# Replacements in a minibinder against demethylrebeccamycin-D-glucose O-methyltransferase

The target was an archaeal protein annotated as demethylrebeccamycin-D-glucose O-methyltransferase, possibly a single domain of it. Its site combined helices, strands and loops, with many basic side chains among aromatic and aliphatic ones. The binder was an 81-residue minibinder. All structures and binding outcomes here were computed, not measured.

Target sequence: MTAQPSPWDEDYRRRGSLWGGAPAPLPDIPTDAAVLEIGCGNGKTFEALARQSSRVTAVDISPEAVALARRRPGTAEADLAVADARHLPFRDEAFDAVFLVHIAGHLPLRGRTAIASEAVRVLRPSGTLFFRGFSVEDMRAGKGTETEPWTFLRGEGIITHYFTEAETAELFAPLVAVSVRTHRWRMRVRGEDLPRAEVEGVFRREG

Starting binder sequence: MSKEKLKDLLDELHIDLVSVEKVSDRRFIVTIYDEDGELKTGKAEIEPISDDSAVLKIYGLSSDGKTPDIEGFLKDVELFQ

Here is the predicted structure of the unmutated complex.
Amino acid sequence: MTAQPSPWDEDYRRRGSLWGGAPAPLPDIPTDAAVLEIGCGNGKTFEALARQSSRVTAVDISPEAVALARRRPGTAEADLAVADARHLPFRDEAFDAVFLVHIAGHLPLRGRTAIASEAVRVLRPSGTLFFRGFSVEDMRAGKGTETEPWTFLRGEGIITHYFTEAETAELFAPLVAVSVRTHRWRMRVRGEDLPRAEVEGVFRREG
Amino acid sequence: MSKEKLKDLLDELHIDLVSVEKVSDRRFIVTIYDEDGELKTGKAEIEPISDDSAVLKIYGLSSDGKTPDIEGFLKDVELFQ
């Protein structure tokens, strides 16, 4: 005798589109595009970009992060470097695309401004910048000790800044904001569906 | 599922993972920082719904271990590749 499908199976499917946790796919990039990822961490995004283009460069300030990123499969042709994103070791207008995925929010305001300025500097005319960061709507916003407006120290000493769409739209001036959108999903925590949210920005440098 | 794949999936759910120990293909011991920033250890289970989707459930963080403390949906995953 098989157990009847629980109403939980249908509920999970319905909530799956609301909980949809996985971010939107990375945008398609040409195989010959020069791409920079700033703050690659353990290389998850780096690996995905390297599958699309043979000209991917990634940087992180942490040598341990770069070591982990080097182990990612399929990345032998991509370049990795330990670098401080506030002073990138690249010339003006070197890249067709620049990615900042969950990195700017780990810096105080002065640091976020500095890495945004460097990201704009290294982006070619007609190039595209992709941004993701946590939203002020996220359930974790407000947890911990606030060190600057919407910036909190929680857990092991890593700060997190939570973004609004308005501030994100202006962060990469003078790039044109093509879209700035909030992705929302739910996570059930002790029986309560709590909001998770991130801001995704797409920006273009005028030709 | 490898513990490395689970780490990537937990990162997509923005769960502040500290460590993972694999118990089986669908069961893991995880240590995380919870939503209040406190270190907790629990049991993570992956329950497939389809070929490319599953429910993540984490037990034992603050409850009696019978009701999940955290539930999330995983979409576009390679559960049985």
């Amino acid at each position: 005798m098989t157990a009847q499908p629980s109403p939980w199976d249908e509920d999970y499917r319905r909530r799956g589109s609301l909980w949809g946790g996985a971010p939107a796919p990375l945008p398609d990039i040409p195989t010959d595009a020069a791409v920079l990822e700033i703050g690659c961490g353990n290389g998850k995004t780096f690996e995905a970009l390297a599958r699309q283009s043979s000209r991917v460069t990634a940087v992180d300030i942490s040598p341990e992060a770069v070591a982990l990123a080097r182990r990612r499969p399929g990345t032998a042709e991509a370049d990795l470097a330990v670098a401080d994103a506030r002073h990138l070791p690249f010339r003006d207008e070197a890249f067709d695309a620049v990615f900042l995925v969950h990195i700017a929010g780990h810096l105080p305001l002065r640091g976020r401004t500095a890495i945004a300025s460097e990201a704009v500097r290294v982006l070619r005319p007609s190039g595209t910048l992709f941004f993701r960061g946590f939203s002020v709507e996220d359930m974790r916003a407000g947890k911990g000790t606030e060190t600057e407006p919407w910036t909190f120290l929680r857990g092991e000493g890593i700060i997190t800044h939570y973004f609004t769409e308005a501030e994100t739209a202006e962060l990469f001036a003078p790039l044109v904001a093509v879209s700035v959108r909030t992705h929302r999903w739910r996570m059930r925590v002790r029986g309560e569906d709590l909001p998770r949210a991130e801001v995704e920005g797409v920006f273009r440098r005028e030709g | 599922m490898s513990k490395e794949k689970l780490k990537d999936l937990l990162d997509e759910l923005h769960i502040d993972l500290v460590s993972v120990e694999k118990v089986s293909d669908r069961r893991f011991i995880v240590t995380i920082y919870d939503e209040d920033g406190e270190l907790k250890t629990g049991k993570a289970e992956i329950e497939p719904i389809s070929d490319d989707s599953a429910v993540l459930k984490i037990y034992g963080l603050s409850s009696d271990g019978k009701t999940p403390d955290i539930e999330g949906f995983l979409k576009d995953v390679e559960l049985f590749q």

Each design was made from the best design so far and compared with it.

## The binder's strands and the His14 and Glu35 loops

After I49L+K57R, the predicted affinity was about the same, and the starting design stayed. The binder's strand residues Ile49 and Lys57 had only grazed target Tyr12. The new complex could not be modelled confidently, so the tie was uncertain.

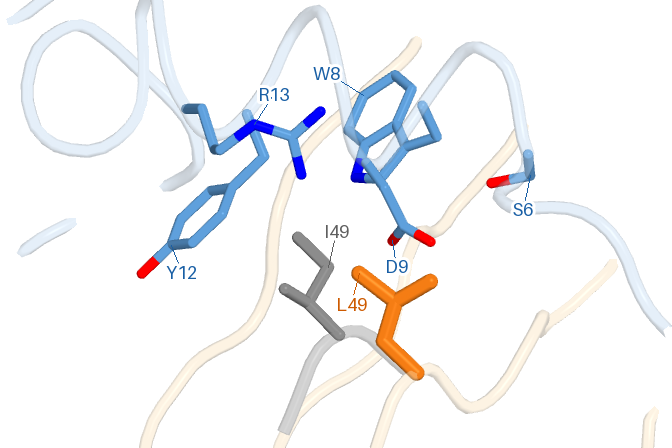
I49L beside target Trp8, Tyr12 and Arg13, with the old side chain gray, the new one orange and target residues blue. Dashes in these pictures mark polar contacts in a single prediction; the text goes by what most predictions agree on, which may be fewer bonds.

Binding-wise, the E35L+E71H variant was predicted to be impaired and was dropped. The binder's loop residue Glu35 had formed a salt bridge with target Arg190. Its strand residue Glu71 had hydrogen-bonded to target Tyr12, lain against Trp19 and Arg188, and paired backbones with Arg188. No reliable pose emerged. Losing either carboxylate could have been responsible.

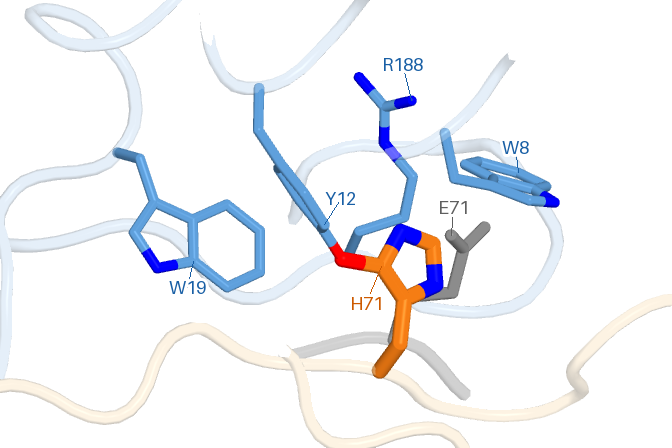
E71H with target Tyr12, Trp19 and Arg188.

The H14M variant brought no predicted gain or loss and was not kept. Binder His14 had nestled against target His102, Phe134 and Trp185, with a backbone hydrogen bond to Arg140. Methionine kept all but His102 and added packing and a backbone hydrogen bond with Arg196, while some packing elsewhere lapsed. A flexible hydrophobic chain apparently suited this aromatic pocket too.

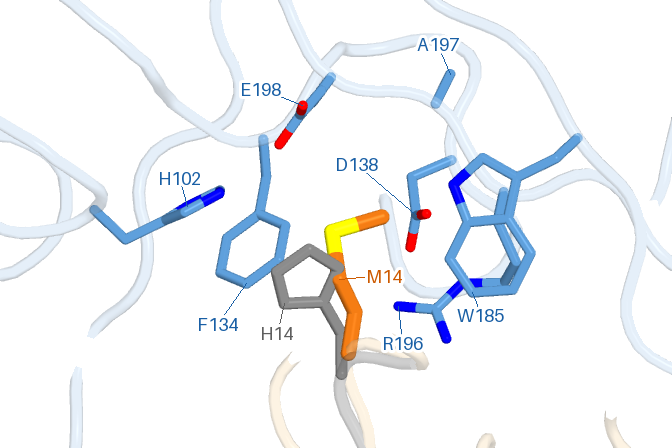
H14M among target His102, Phe134, Trp185 and Arg196.

After H14W+E35Q, the predicted affinity was lower, and the pair was dropped. The model gave no dependable pose. Tryptophan may have crowded the pocket that held histidine and methionine, but glutamine also removed the charge facing target Arg190, so the cause stayed open.

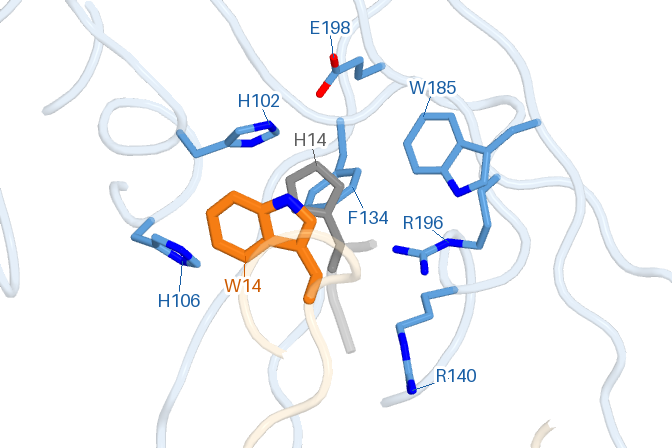
H14W among target His102, Phe134, Arg140 and Trp185.

Predicted binding of the V55I+F73L variant was essentially unchanged, and it was set aside. Both positions lay on binder strands. Isoleucine rested against target Tyr12 as valine had, while leucine kept Phe73's contact with target Gly16 but lost Trp19. The aromatic contact seemed dispensable here.

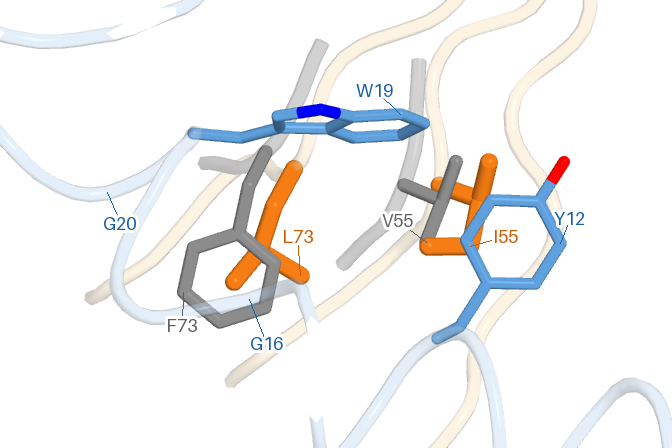
V55I+F73L with target Tyr12, Gly16 and Trp19.

The I49E+G72A variant offered no computed gain or loss and was not adopted. Binder position 49 went from brushing target Tyr12 to brushing Trp8, and Ala72 lost glycine's faint contact with Trp19. The pose shifted, and binder Glu71 lost its hydrogen bond to target Tyr12, apparently at little net cost.

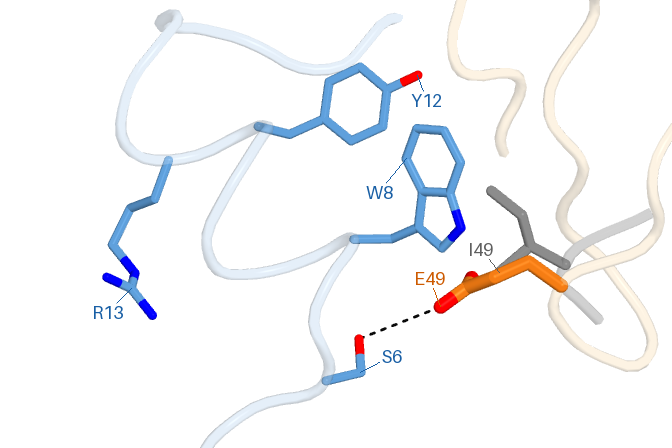
I49E near target Trp8, Tyr12 and Arg13.

## The binder's helix and the target's Met187 strand

After D11E+I70F, the predicted affinity stayed level, so the starting design remained. On the binder's helix, position 11 traded a salt bridge with target Lys44 for a hydrogen bond to Asn42. The larger Phe70 kept isoleucine's contact with target Met187 and also reached Val189. A gain at one position may have offset a loss at the other.

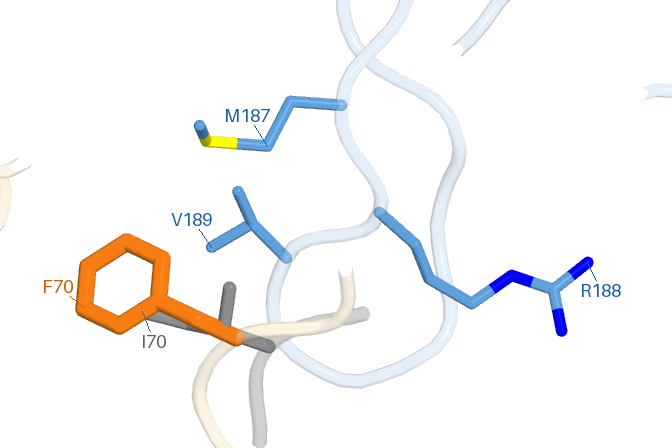
I70F against target Met187, Arg188 and Val189.

Binding-wise, the E12D+Q81E variant was predicted to be improved, and it became the best design so far. The shorter Asp12 on the binder's helix kept the salt bridge to target Lys44 and leaned on Ala22 instead of Pro23. The binder's terminal residue 81 made no stable contact before or after. Extra negative charge might have suited the basic site, but neither replacement was tried alone.

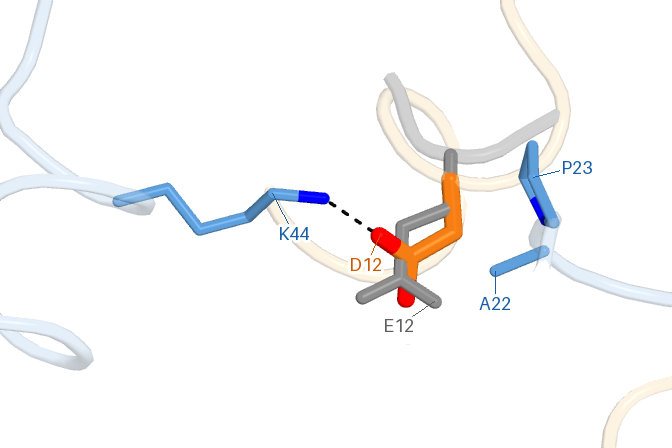
E12D with target Ala22, Pro23 and Lys44.

## Binder loops and the strands facing Tyr12

The E35P variant gave no predicted gain or loss and was left behind. In the best design so far, binder Glu35 made a backbone hydrogen bond to target Arg154. Proline instead sat against target Met139 and Val189, binder Asp36 picked up a salt bridge to Arg190, and binder His14 gained a backbone hydrogen bond to Arg196. Glutamate at 35 was thus not essential in this setting, perhaps because its neighbour could supply the charge.

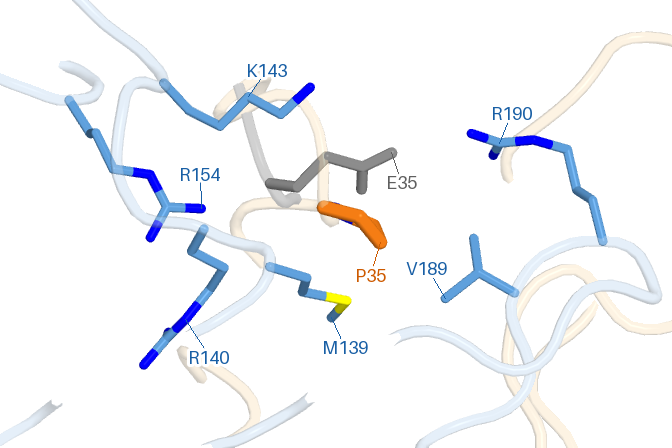
E35P near target Met139, Arg154, Val189 and Arg190.

After V55L+F73H, the predicted affinity was much as before, and neither replacement was kept. Binder Leu55 still met target Tyr12. His73 only skimmed the target's Gly16, Trp19, Gly20 and Gly21, where phenylalanine had packed against the first two. Binder Asp16 also came close to the like-charged target Glu156. Again, both strand positions looked tolerant.

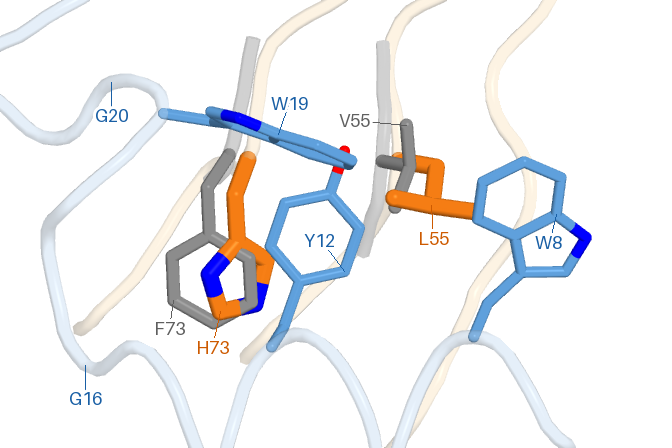
V55L+F73H with target Tyr12, Gly16, Trp19 and Gly20.

Modelled binding of the D36Y variant was about unchanged, and Asp36 stayed. This binder loop position exchanged its salt bridge with target Lys143 for packing against the same lysine. An aromatic ring can lie along a lysine's hydrocarbon chain, which may have compensated for the charge.

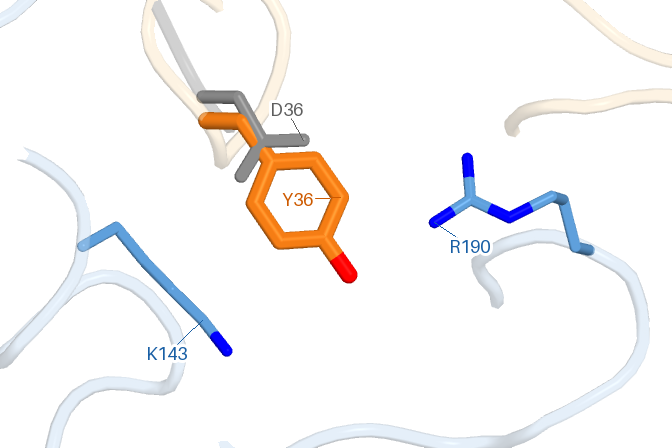
D36Y with target Lys143 and Arg190.

The I15L variant showed no predicted gain or loss and was passed over. Both isomers reached from the binder's loop to target Met187, although neighbouring His14 lost its backbone hydrogen bond to target Arg140. Either aliphatic shape seemed adequate.

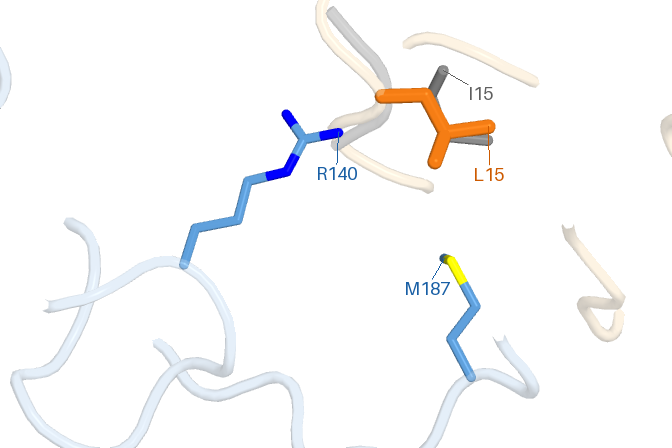
I15L with target Arg140 and Met187.

## The binder's helix and strand edge

After L6F, the predicted affinity was far higher, and this became the best design so far. Neither leucine nor phenylalanine at this helix position had steady contact with the target. Elsewhere, binder Phe73 and Lys75 gained backbone-to-backbone hydrogen bonds with target Ala22, while binder Asp12 stopped touching it. The larger ring may have adjusted the binder's own packing and presented that strand better to the target loop.

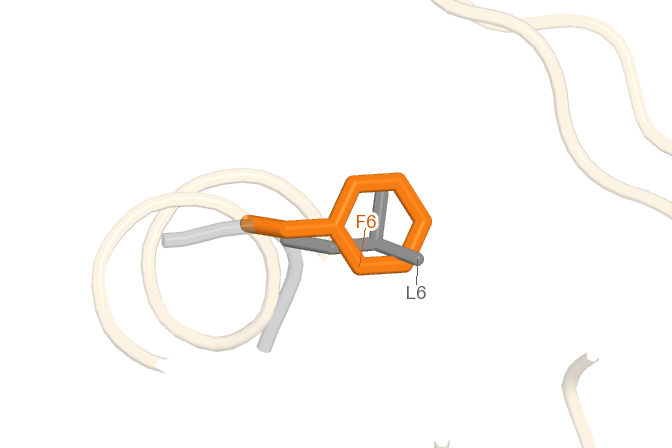
L6F, with no target residue near enough to be drawn.

Binding-wise, the E47R+I70H variant was predicted to be severely impaired and was dropped. On a binder strand, Glu47 had sat near the like-charged target Asp9, whereas arginine lay against Trp8. His70, like Ile70 in this background, only grazed the target's Met187 strand.

Binder Thr67 and Pro68 gained contacts with target Arg190, but Phe73 lost its backbone bond to target Ala22, and binder Glu35 lost Met139 and Arg140. That rearrangement may have outweighed the relief of repulsion, though neither replacement could be blamed alone.

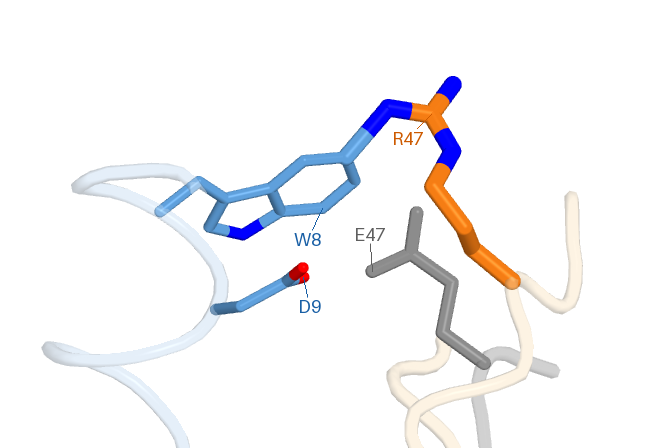
E47R near target Trp8 and Asp9.

## Around the target's arginines and Lys143

The L56I+S62D variant was predicted to bind better and was kept as the best design so far. Binder strand position 56 stayed out of steady contact. In a binder loop, Ser62 had only brushed target Arg190, whereas aspartate packed against it and formed a salt bridge. Binder Glu35 also switched its salt bridge from Arg140 to Arg190. The new charge pairing was the likelier explanation, although it was not isolated from L56I.

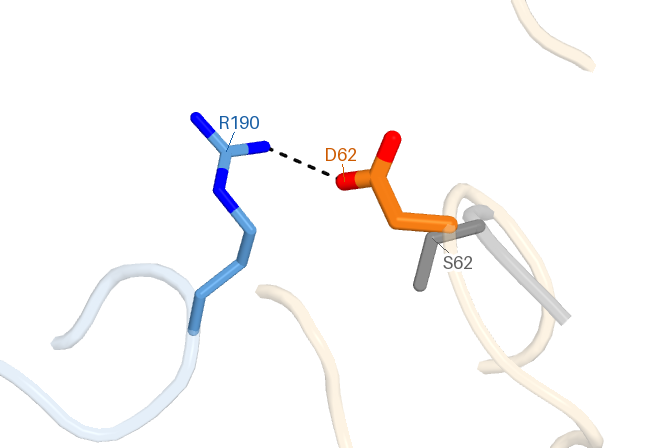
S62D beside target Arg190.

After D16E+E78S, the predicted affinity was about the same, and the pair was not retained. Binder Glu16 preserved aspartate's salt bridges to target Arg140 and Arg154 and added packing with Arg140. Binder Ser78 gave up glutamate's salt bridge to target Arg51. These loop changes may have cancelled, or both may have been minor.

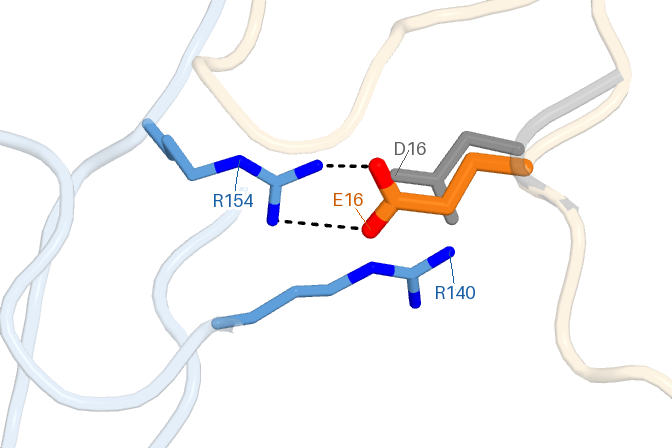
D16E with target Arg140 and Arg154.

Computed binding of the E71R+L74F variant was greatly impaired, and it was dropped. Binder Glu71 had hydrogen-bonded to target Tyr12 and paired backbones with Arg188, while binder Leu74 had only grazed target Ala22. No trustworthy pose remained. Placing arginine beside Arg188 could have caused repulsion, though the bulkier Phe74 may also have contributed.

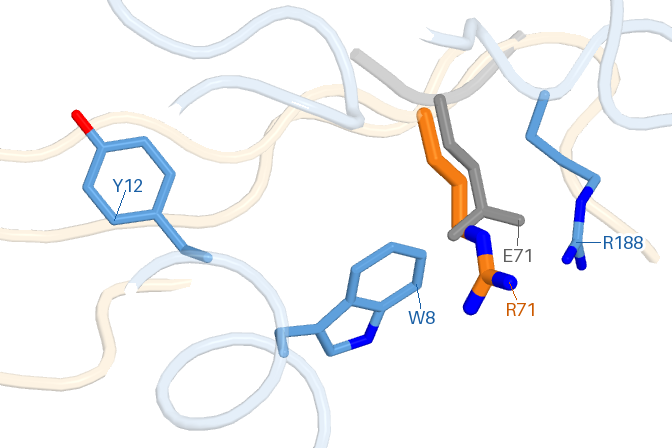
E71R with target Trp8, Tyr12 and Arg188.

The D36E variant yielded no predicted gain or loss and was not carried forward. The longer acid kept the binder's salt bridge with target Lys143 and added packing against it. Together with D36Y, this suggested a permissive position.

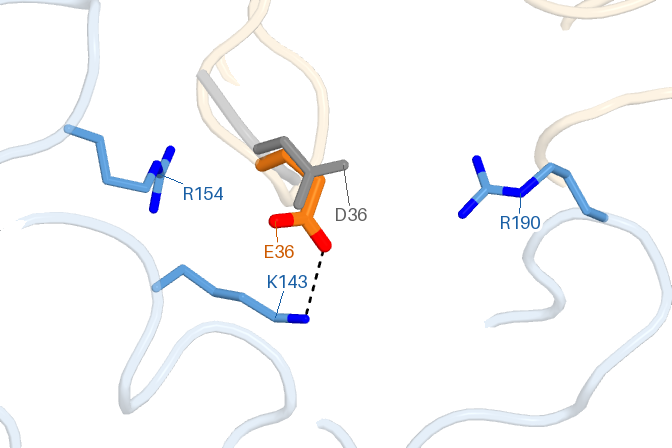
D36E with target Lys143, Arg154 and Arg190.

## The final interface

The best design overall carried L6F+E12D+L56I+S62D+Q81E. It was predicted to bind far better than the start, with a confidently modelled interface.

Final binder sequence: MSKEKFKDLLDDLHIDLVSVEKVSDRRFIVTIYDEDGELKTGKAEIEPISDDSAVIKIYGLDSDGKTPDIEGFLKDVELFE

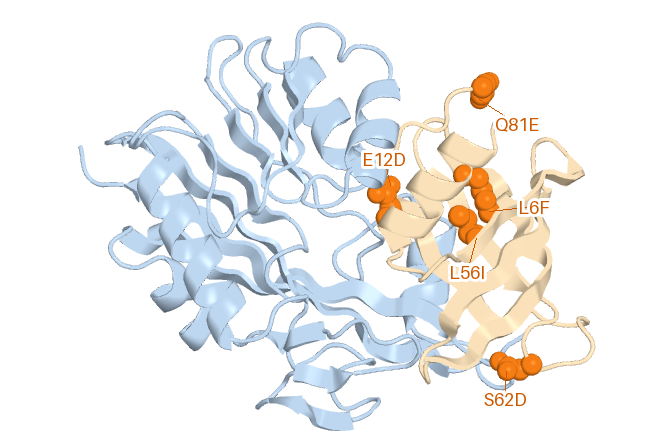
The final complex, with the target pale blue, the binder pale orange and the side chains that differ from the start as orange spheres.

## What this target wants from a binder

The predictions favored a binder strand able to pair with the target's backbone: Asp69 with target Arg190, Glu71 with Arg188, and Phe73 and Lys75 with Ala22. The Ala22 pairing arrived with phenylalanine at binder position 6, away from the interface.

They also favored acids facing the basic site. Binder Asp11 and Asp12 met target Lys44, Asp8 met Arg72, Asp16 met Arg140 and Arg154, and Glu35 and Asp62 met Arg190. Binder position 14 suited histidine or methionine in the aromatic pocket, and hydrophobic residues at 13 and 70 covered target Met187. Positions 36, 55 and 73 tolerated variety.

The predictions argued for caution with histidine or arginine in place of Glu71, tryptophan at 14, leucine or glutamine at 35, phenylalanine at 74, and E47R+I70H. Each of these warnings came from paired replacements, so none was pinned on a single residue.